The starting design was a 125-residue nanobody (VHH), modelled against a set of strands and neighbouring loops on an L,D-transpeptidase catalytic domain from Eubacteriales. All structures and effects on binding described here were computed predictions, not measurements.

Target sequence: MIKNKLSRENDEILDYSMFNIDMVEFVNRNKIESKTKYLLITSLTNKYTYVFQRLNSKWDLMYKWRCTVGKPSTPTITGIFNINGRRTAFGTDKYMVKYATRIKDGYYYHSILYDSTGSYVIDDRLGVAISHGCIRLDTNNAKWIYYNIPDGTTVVIK

Starting nanobody sequence: QVQLVESGGGVVQTGDSLMLSCTVSGHTSGISEYGWFRQTPRKQREFVAAIMTVEGFTIYGNSVKGRFTVSRDNAKNMVYLRMNSLKPEDTAVYFCAVMTDGGYSDQKAKSYSYWGQGTQVTVSS

Predicted structure:
């Protein structure tokens, strides 16, 4: 019986046994597909975001960045998604964020928090679970995703 | 399928305040953004304000910034537009709209998938 585990009639099934143990092995053992030369992984427990690039038909780790994720009462979504859309900035009456790249629905990668004018940092904590669900990155790292990660790039969040 | 029904329009005087409501029903999972647009007879729909799901980030058109506030009540599946310091140039049909995963977050009407019928706001001098 020849059945592709990545069949479109069945949801993609990943073997998470190496997740957070050896992330390079995790992505390559699963032969995770992406429509672009990039693949993003975010670990909610370890609070890291990983950037992989495709080299010689394999995923090679480019970056590993600390991130802040959703607090337990408003957790970041988990699953397999595709990047779709971006904004340079948005905010509330109290703060703003920069370099937002959409994962799914209202969930984005974006920068740390700035005041409403964007001039001053007001919350740069990374490696903690304090957001309302979006994934915060150092501003330069959010900027890198914003400019370099094309729509259609696969994102795995666990 | 998402259904949207606006209410709260009417005739007011310059300087008055008015609050529009949008009742959102149907399949609401997968909504990324709620938007308000307005339209006069000879112009394309103008972006007014938007509020994003999850973090509640808001964006305002330049002509309404500082005067209008968009907000949301998840428990009631309601989206609101509070309009303060109204001017005659705010006279328009106001539309509530939603953006799903297929849209771009670019404040353009074409990026929104579902629309209400609109409610008229008329500001007399």
């Amino acid at each position: 019986m020849i059945k592709n585990k990545l069949s479109r009639e069945n949801d993609e099934i990943l073997d998470y046994s190496m997740f957070n143990i050896d992330m390079v092995e995790f992505v390559n053992r699963n032969k995770i597909e992406s429509k672009t030369k990039y693949l993003l992984i975010t670990s909610l427990t370890n609070k890291y975001t990983y950037v992989f690039q495709r080299l010689n038909s394999k995923w090679d780790l480019m970056y590993k960045w600390r991130c802040t994720v959703g607090k337990p009462s408003t957790p970041t979504i988990t699953g397999i998604f595709n990047i779709n859309g971006r904004r340079t900035a948005f905010g509330t009456d109290k703060y703003m964020v920069k370099y937002a790249t959409r994962i799914k629905d209202g969930y984005y990668y974006h920068s740390i928090l700035y005041d409403s004018t964007g001039s001053y940092v007001i919350d740069d904590r990374l490696g903690v679970a304090i957001s309302h669900g979006c994934i915060r990155l150092d501003t330069n790292n959010a900027k890198w995703i914003y400019y370099n990660i094309p729509d259609g790039t696969t994102v795995v969040i666990k | 399928q998402v259904q949207l029904v606006e209410s709260g329009g009417g005739v007011v005087q310059t300087g008055d305040s008015l609050m529009l409501s949008c009742t959102v029903s149907g399949h609401t999972s997968g909504i990324s953004e709620y938007g308000w647009f307005r339209q006069t007879p000879r112009k394309q729909r103008e972006f007014v304000a938007a509020i994003m799901t999850v973090e509640g980030f808001t964006i305002y058109g330049n002509s309404v910034k500082g005067r209008f506030t968009v907000s949301r009540d998840n428990a009631k599946n309601m989206v609101y537009l509070r309009m303060n310091s109204l001017k005659p140039e705010d006279t328009a049909v106001y539309f509530c709209a939603v953006m799903t995963d297929g849209g771009y977050s670019d404040q353009k009407a074409k990026s929104y998938s579902y629309w209400g019928q609109g409610t008229q706001v008329t500001v007399s001098s």

Residues are numbered sequentially along each chain, without an antibody numbering scheme. In the binder's CDR2, M52 and I59 rested on target R87 and F90, while F57 lay against target F90, G91, Y95 and V97. Binder V54 and E55 reached the target loop around G133, and binder T53 and T58 hydrogen-bonded to the backbone of target G106 and G91, respectively. CDR1 and CDR3 made mostly polar contacts, including salt bridges from binder E33 to target R87 and from binder D101 to target R102. Each variant was made from, and compared with, the best design so far, called the incumbent. All mutations were in the binder.

Y104F, in CDR3, was predicted to bind worse than the starting design. The tyrosine had only grazed target G85 and D151, and the phenylalanine variant could not be placed reliably on the target. The mutation removed just the hydroxyl, which suggests that a polar tip was useful near the D151 carboxylate, although the starting model showed no hydrogen bond there.

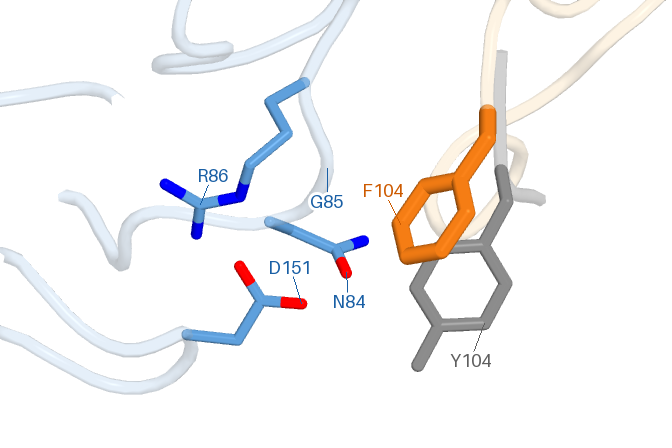
Y104F near target N84, G85, R86 and D151, with the old side chain in gray, the new one in orange and target residues in blue. These views use one predicted model apiece and draw its polar contacts as dashes; some don't hold up in repeat predictions, and the text doesn't count them.

With M52R, in CDR2, the modelled interface deteriorated sharply. Methionine had lain against target R87 and F90, whereas the arginine variant had no dependable pose. A flexible, uncharged side chain can fit against both an aromatic ring and the aliphatic stem of an arginine. The mutation probably spoiled that fit and brought a positive charge close to target R87.

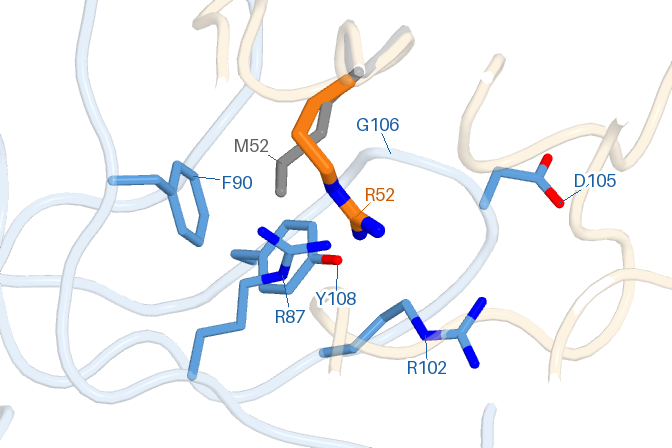
M52R, overlaid on the earlier design's pose, with target R87, F90, R102 and Y108.

V54W, also in CDR2, was expected to hurt binding. Valine had nestled against target G106, Y107 and G133, and no trustworthy placement emerged with tryptophan. A surface lined with glycines lets a side chain come close to the target backbone, so there may have been too little room for an indole ring.

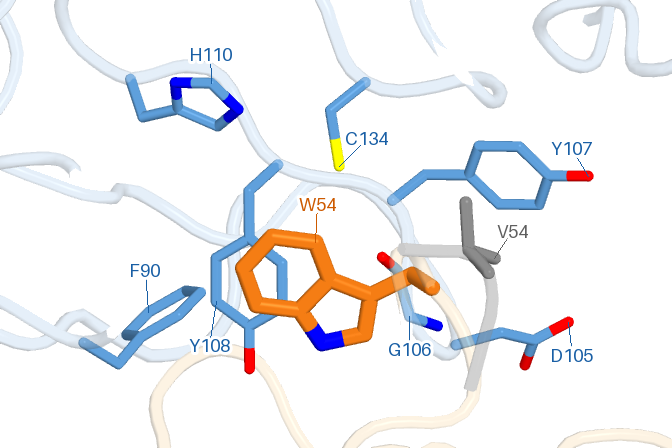
V54W, overlaid on the earlier design's pose, with target G106, Y107, H110 and C134.

The CDR2 mutation E55F was predicted to impair binding severely. Glutamate had hydrogen-bonded to the backbone of target H132, G133 and C134 and to the H132 side chain, while also lying against H132 and C134. The variant's position was unresolved. Backbone amides in a loop can cradle a carboxylate, and a phenyl ring presumably offered nothing to replace those bonds.

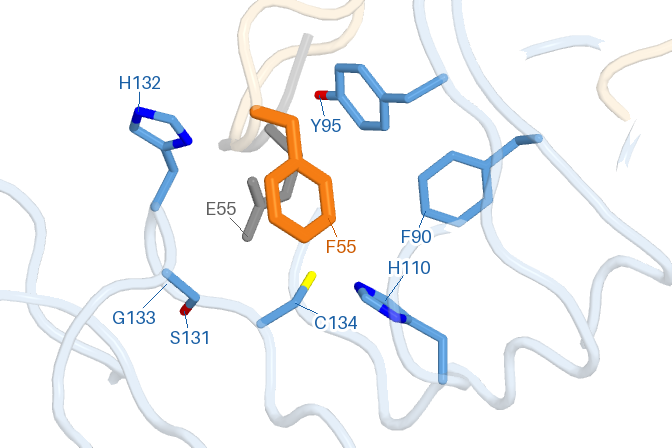
E55F beside target S131, H132, G133 and C134.

The M52G variant was predicted to bind worse. Glycine removed the side chain that had covered part of target R87 and F90, and the complex could not be modelled with confidence. Since no charge or bulk was added, the result suggested that nonpolar contact here was useful in itself, though a more flexible CDR2 could also have contributed.

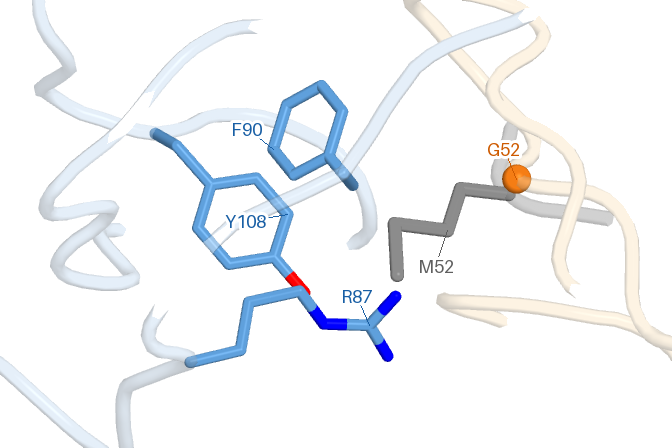
M52G with target R87, F90 and Y108.

Q107F, in CDR3, made the modelled interface deteriorate. Glutamine had made only glancing contact with target R87, and the phenylalanine variant gave no reliable arrangement to inspect. So light a contact explained little, but a hydrophobic ring may have suited the surroundings of this charged residue less well than an amide.

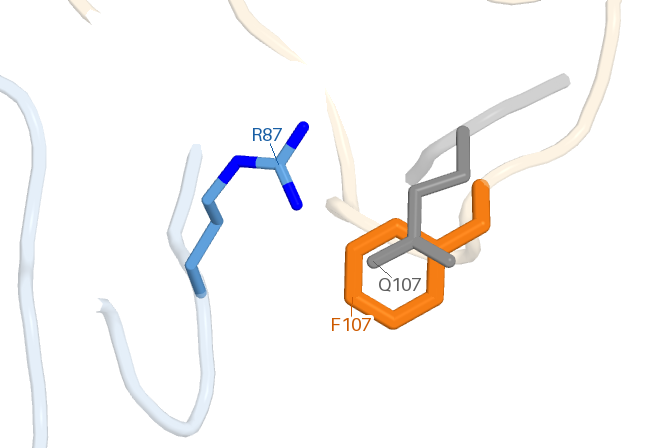
Q107F next to target R87.

In CDR1, S32N was predicted to impair binding. Serine had hydrogen-bonded to target R102 and sat against both R102 and D105, while the contacts of asparagine could not be established. Asparagine can also form hydrogen bonds, so the likelier difficulty was its greater size or different geometry.

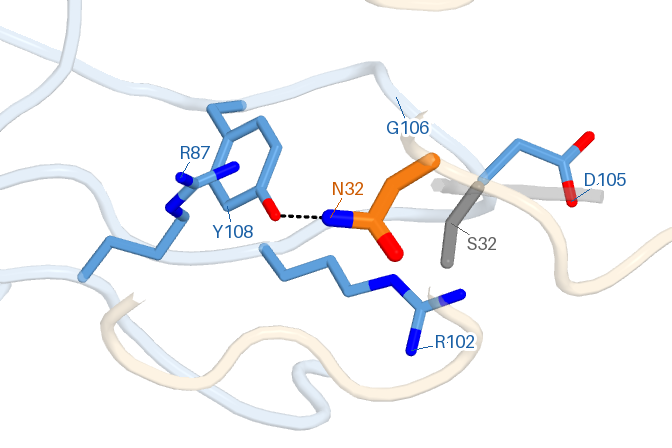
S32N among target R87, R102, D105, G106 and Y108.

S32Q+G103Q, spanning CDR1 and CDR3, was expected to hurt binding greatly. Both original residues had hydrogen-bonded to target R102, the serine through its side chain and the glycine through its backbone. The variant had no credible pose. Longer side chains may have crowded the approach to R102, but the effect could not be divided between the mutations.

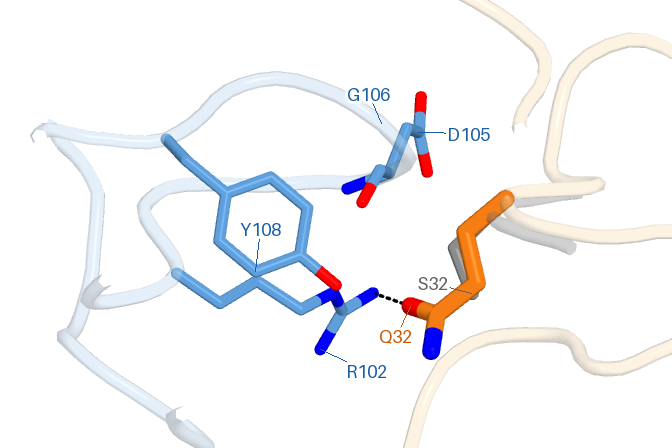
S32Q with target R102, D105, G106 and Y108.

Predicted binding was far worse with E55T. The glutamate's hydrogen bonds to the target loop from H132 to C134 were again at stake, and the nanobody's placement again became uncertain. Threonine is polar, but short and neutral. Taken with E55F, this suggested that the loop called for the reach and charge of glutamate, which neither aromatic bulk nor a hydroxyl supplied.

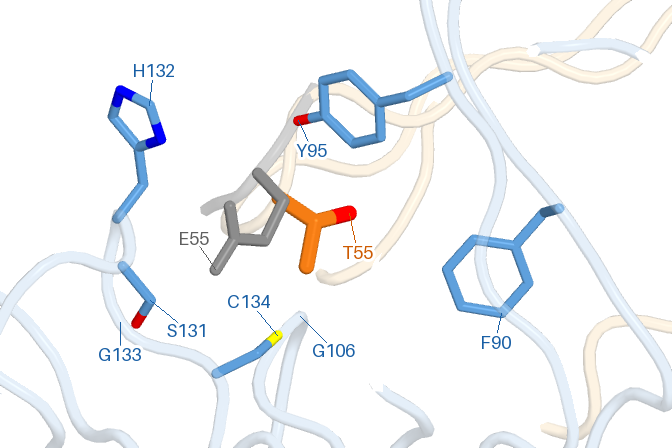
E55T, overlaid on the earlier design's pose, with target S131, H132, G133 and C134.

M52L+D101G, in CDR2 and CDR3, caused a large deterioration of the modelled interface. Methionine had contacted target R87 and F90, and aspartate had formed a salt bridge with target R102 while lying near the like-charged target D105. No new contacts could be assigned reliably. The lost salt bridge, a looser CDR3 or a poor fit of leucine could each have been responsible, and neither mutation was tried alone.

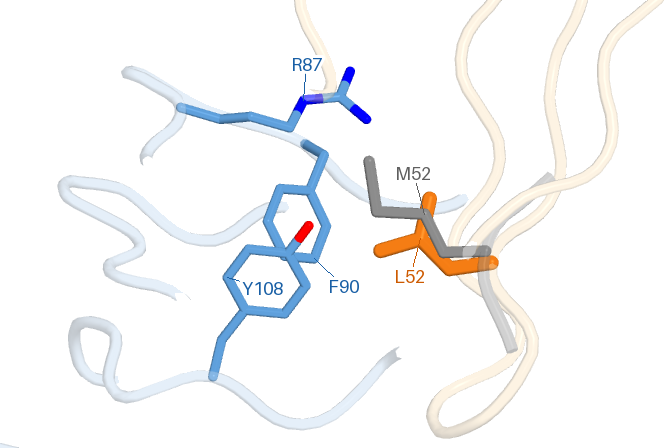
M52L beside target R87, F90 and Y108.

G102Q, in CDR3, was predicted to bind better and replaced the starting design as the incumbent. Glycine had just brushed target N84, and glutamine made no consistent contact with the target, so direct interactions did not explain the gain. One possibility is that replacing a flexible glycine restricted CDR3 to shapes that presented the neighbouring residues more favorably.

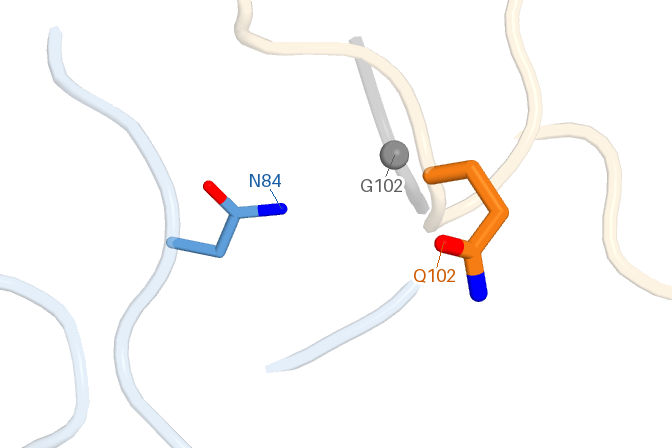
G102Q near target N84.

With F57Y added in CDR2, the modelled interface improved, and the mutation was carried forward alongside G102Q. In the incumbent, phenylalanine had rested against target F90, G91, Y95, V97 and H110. Tyrosine kept all of these contacts and added a hydrogen bond to H110, while elsewhere the backbone of binder S105 lost its bond to target R87. The gain plausibly came from keeping a ring on this largely nonpolar patch while giving the histidine a polar partner.

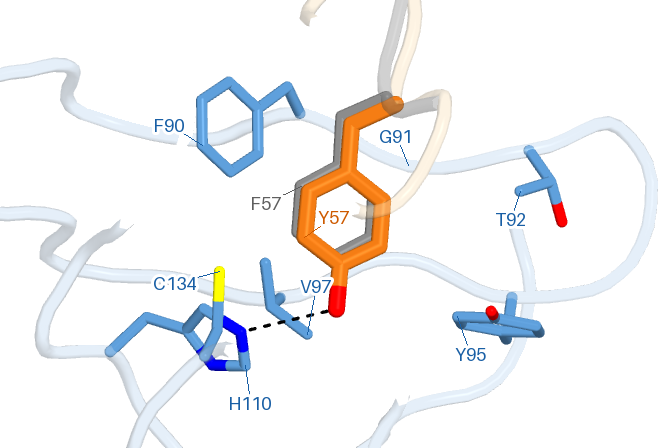
F57Y among target F90, G91, Y95, V97 and H110.

M52I+Q107N, in CDR2 and CDR3, was predicted to improve binding, and both mutations joined the incumbent. By this stage methionine lay against target F90 alone, and isoleucine preserved that contact. Asparagine hydrogen-bonded to target R87, which glutamine had only skimmed, and binder S105 gained a hydrogen bond to target Y108. The pair thus kept a hydrophobic group at F90 and added polar contacts from CDR3, consistent with the earlier variants at both positions. Neither mutation could be credited separately.

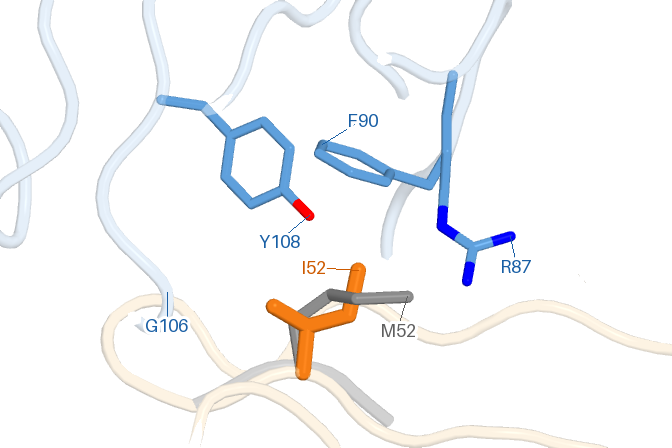
M52I with target R87, F90, G106 and Y108.

G30N, in CDR1, left predicted binding essentially unchanged and was not kept. Glycine had been in marginal contact with target D105, whereas asparagine formed a hydrogen bond to target K104. A bond to a flexible lysine at the edge of an interface often yields little, because both partners give up bonds to water, and that may have been the case here.

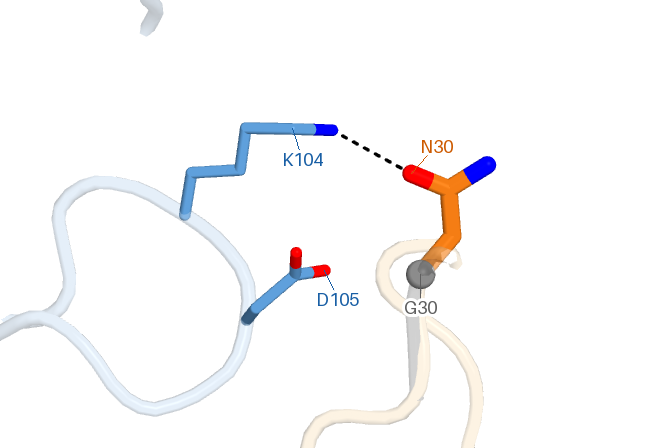
G30N beside target K104 and D105.

At the adjacent position, I31R was expected to hurt binding severely. Isoleucine had scarcely reached target D105, and the arginine variant could not be positioned with any certainty, despite the possible attraction to that aspartate. The original contact was too slight to account for the result. Isoleucine may instead have supported the shape of CDR1, or the long, charged replacement may have disturbed nearby contacts.

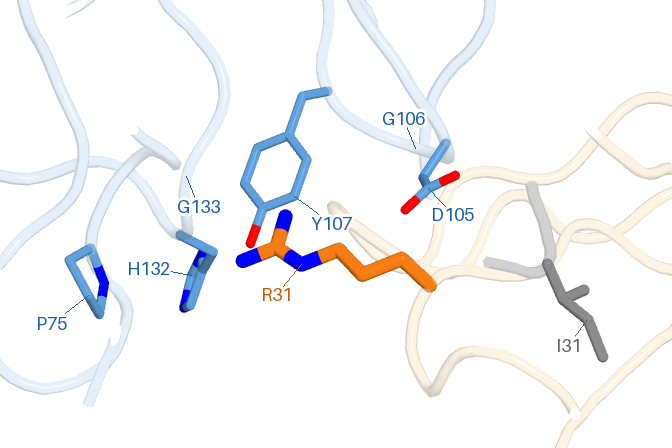
I31R, overlaid on the earlier design's pose, with target P75, D105, G106, Y107, H132 and G133.

The CDR2 variant Y57S was predicted to bind far worse than the incumbent. Serine still touched target F90 and G91, but lost the tyrosine's contacts with Y95, V97 and H110, including the hydrogen bond. Binder V54 also lost contact with target G133, binder E55 lost its bond to the target H132 side chain, and binder S105 exchanged a hydrogen bond to target R87 for one to R102. A hydroxyl without the ring was apparently insufficient, and the spread of the changes suggested that the ring helped seat the rest of CDR2.

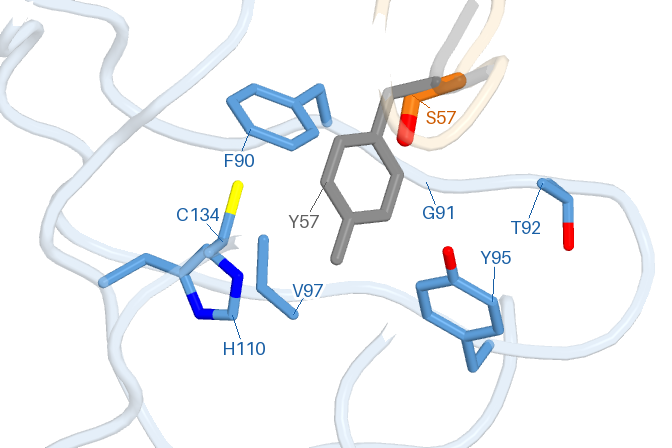
Y57S among target F90, G91, Y95, V97 and H110.

The best design overall carried M52I+F57Y+G102Q+Q107N. It was predicted to bind far better than the starting design, and its interface was modelled with moderate confidence.

Final nanobody sequence: QVQLVESGGGVVQTGDSLMLSCTVSGHTSGISEYGWFRQTPRKQREFVAAIITVEGYTIYGNSVKGRFTVSRDNAKNMVYLRMNSLKPEDTAVYFCAVMTDQGYSDNKAKSYSYWGQGTQVTVSS

CDR2 retained most of its original contacts, while several unmutated CDR3 residues had new partners. Binder D101 now formed its salt bridge with target K104, though it remained near target D105. The backbones of binder D101 and G103 hydrogen-bonded to target N84, binder Y104 bonded to target D151, and binder S105 bonded to target R87 and Y108.

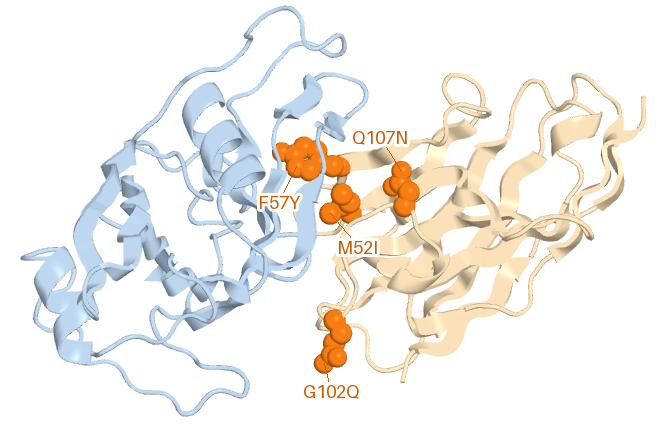
The whole final complex, with the target in pale blue, the binder in pale orange and the side chains that differ from the start as orange spheres.

Overall, the predictions favored a binder anchored through CDR2. They called for glutamate at position 55 to engage the target loop from H132 to C134, and an aromatic ring at 57 on the target patch of F90, Y95 and V97, preferably tyrosine to bond with H110. Methionine or isoleucine at 52 suited target F90, and a compact valine at 54 suited the surface around target G106 and G133. Around this core, the favored designs met target R87 and R102 with the binder's polar S32, E33, S105 and N107, the last assessed only together with I52. They also kept binder I31 and Y104 and had glutamine at 102, whose benefit appeared to be indirect. The predictions argued against replacing the glutamate at 55, removing the ring at 57 or the side chain at 52, placing arginine at 31 or 52, enlarging 32 or 54, and putting phenylalanine at 104 or 107.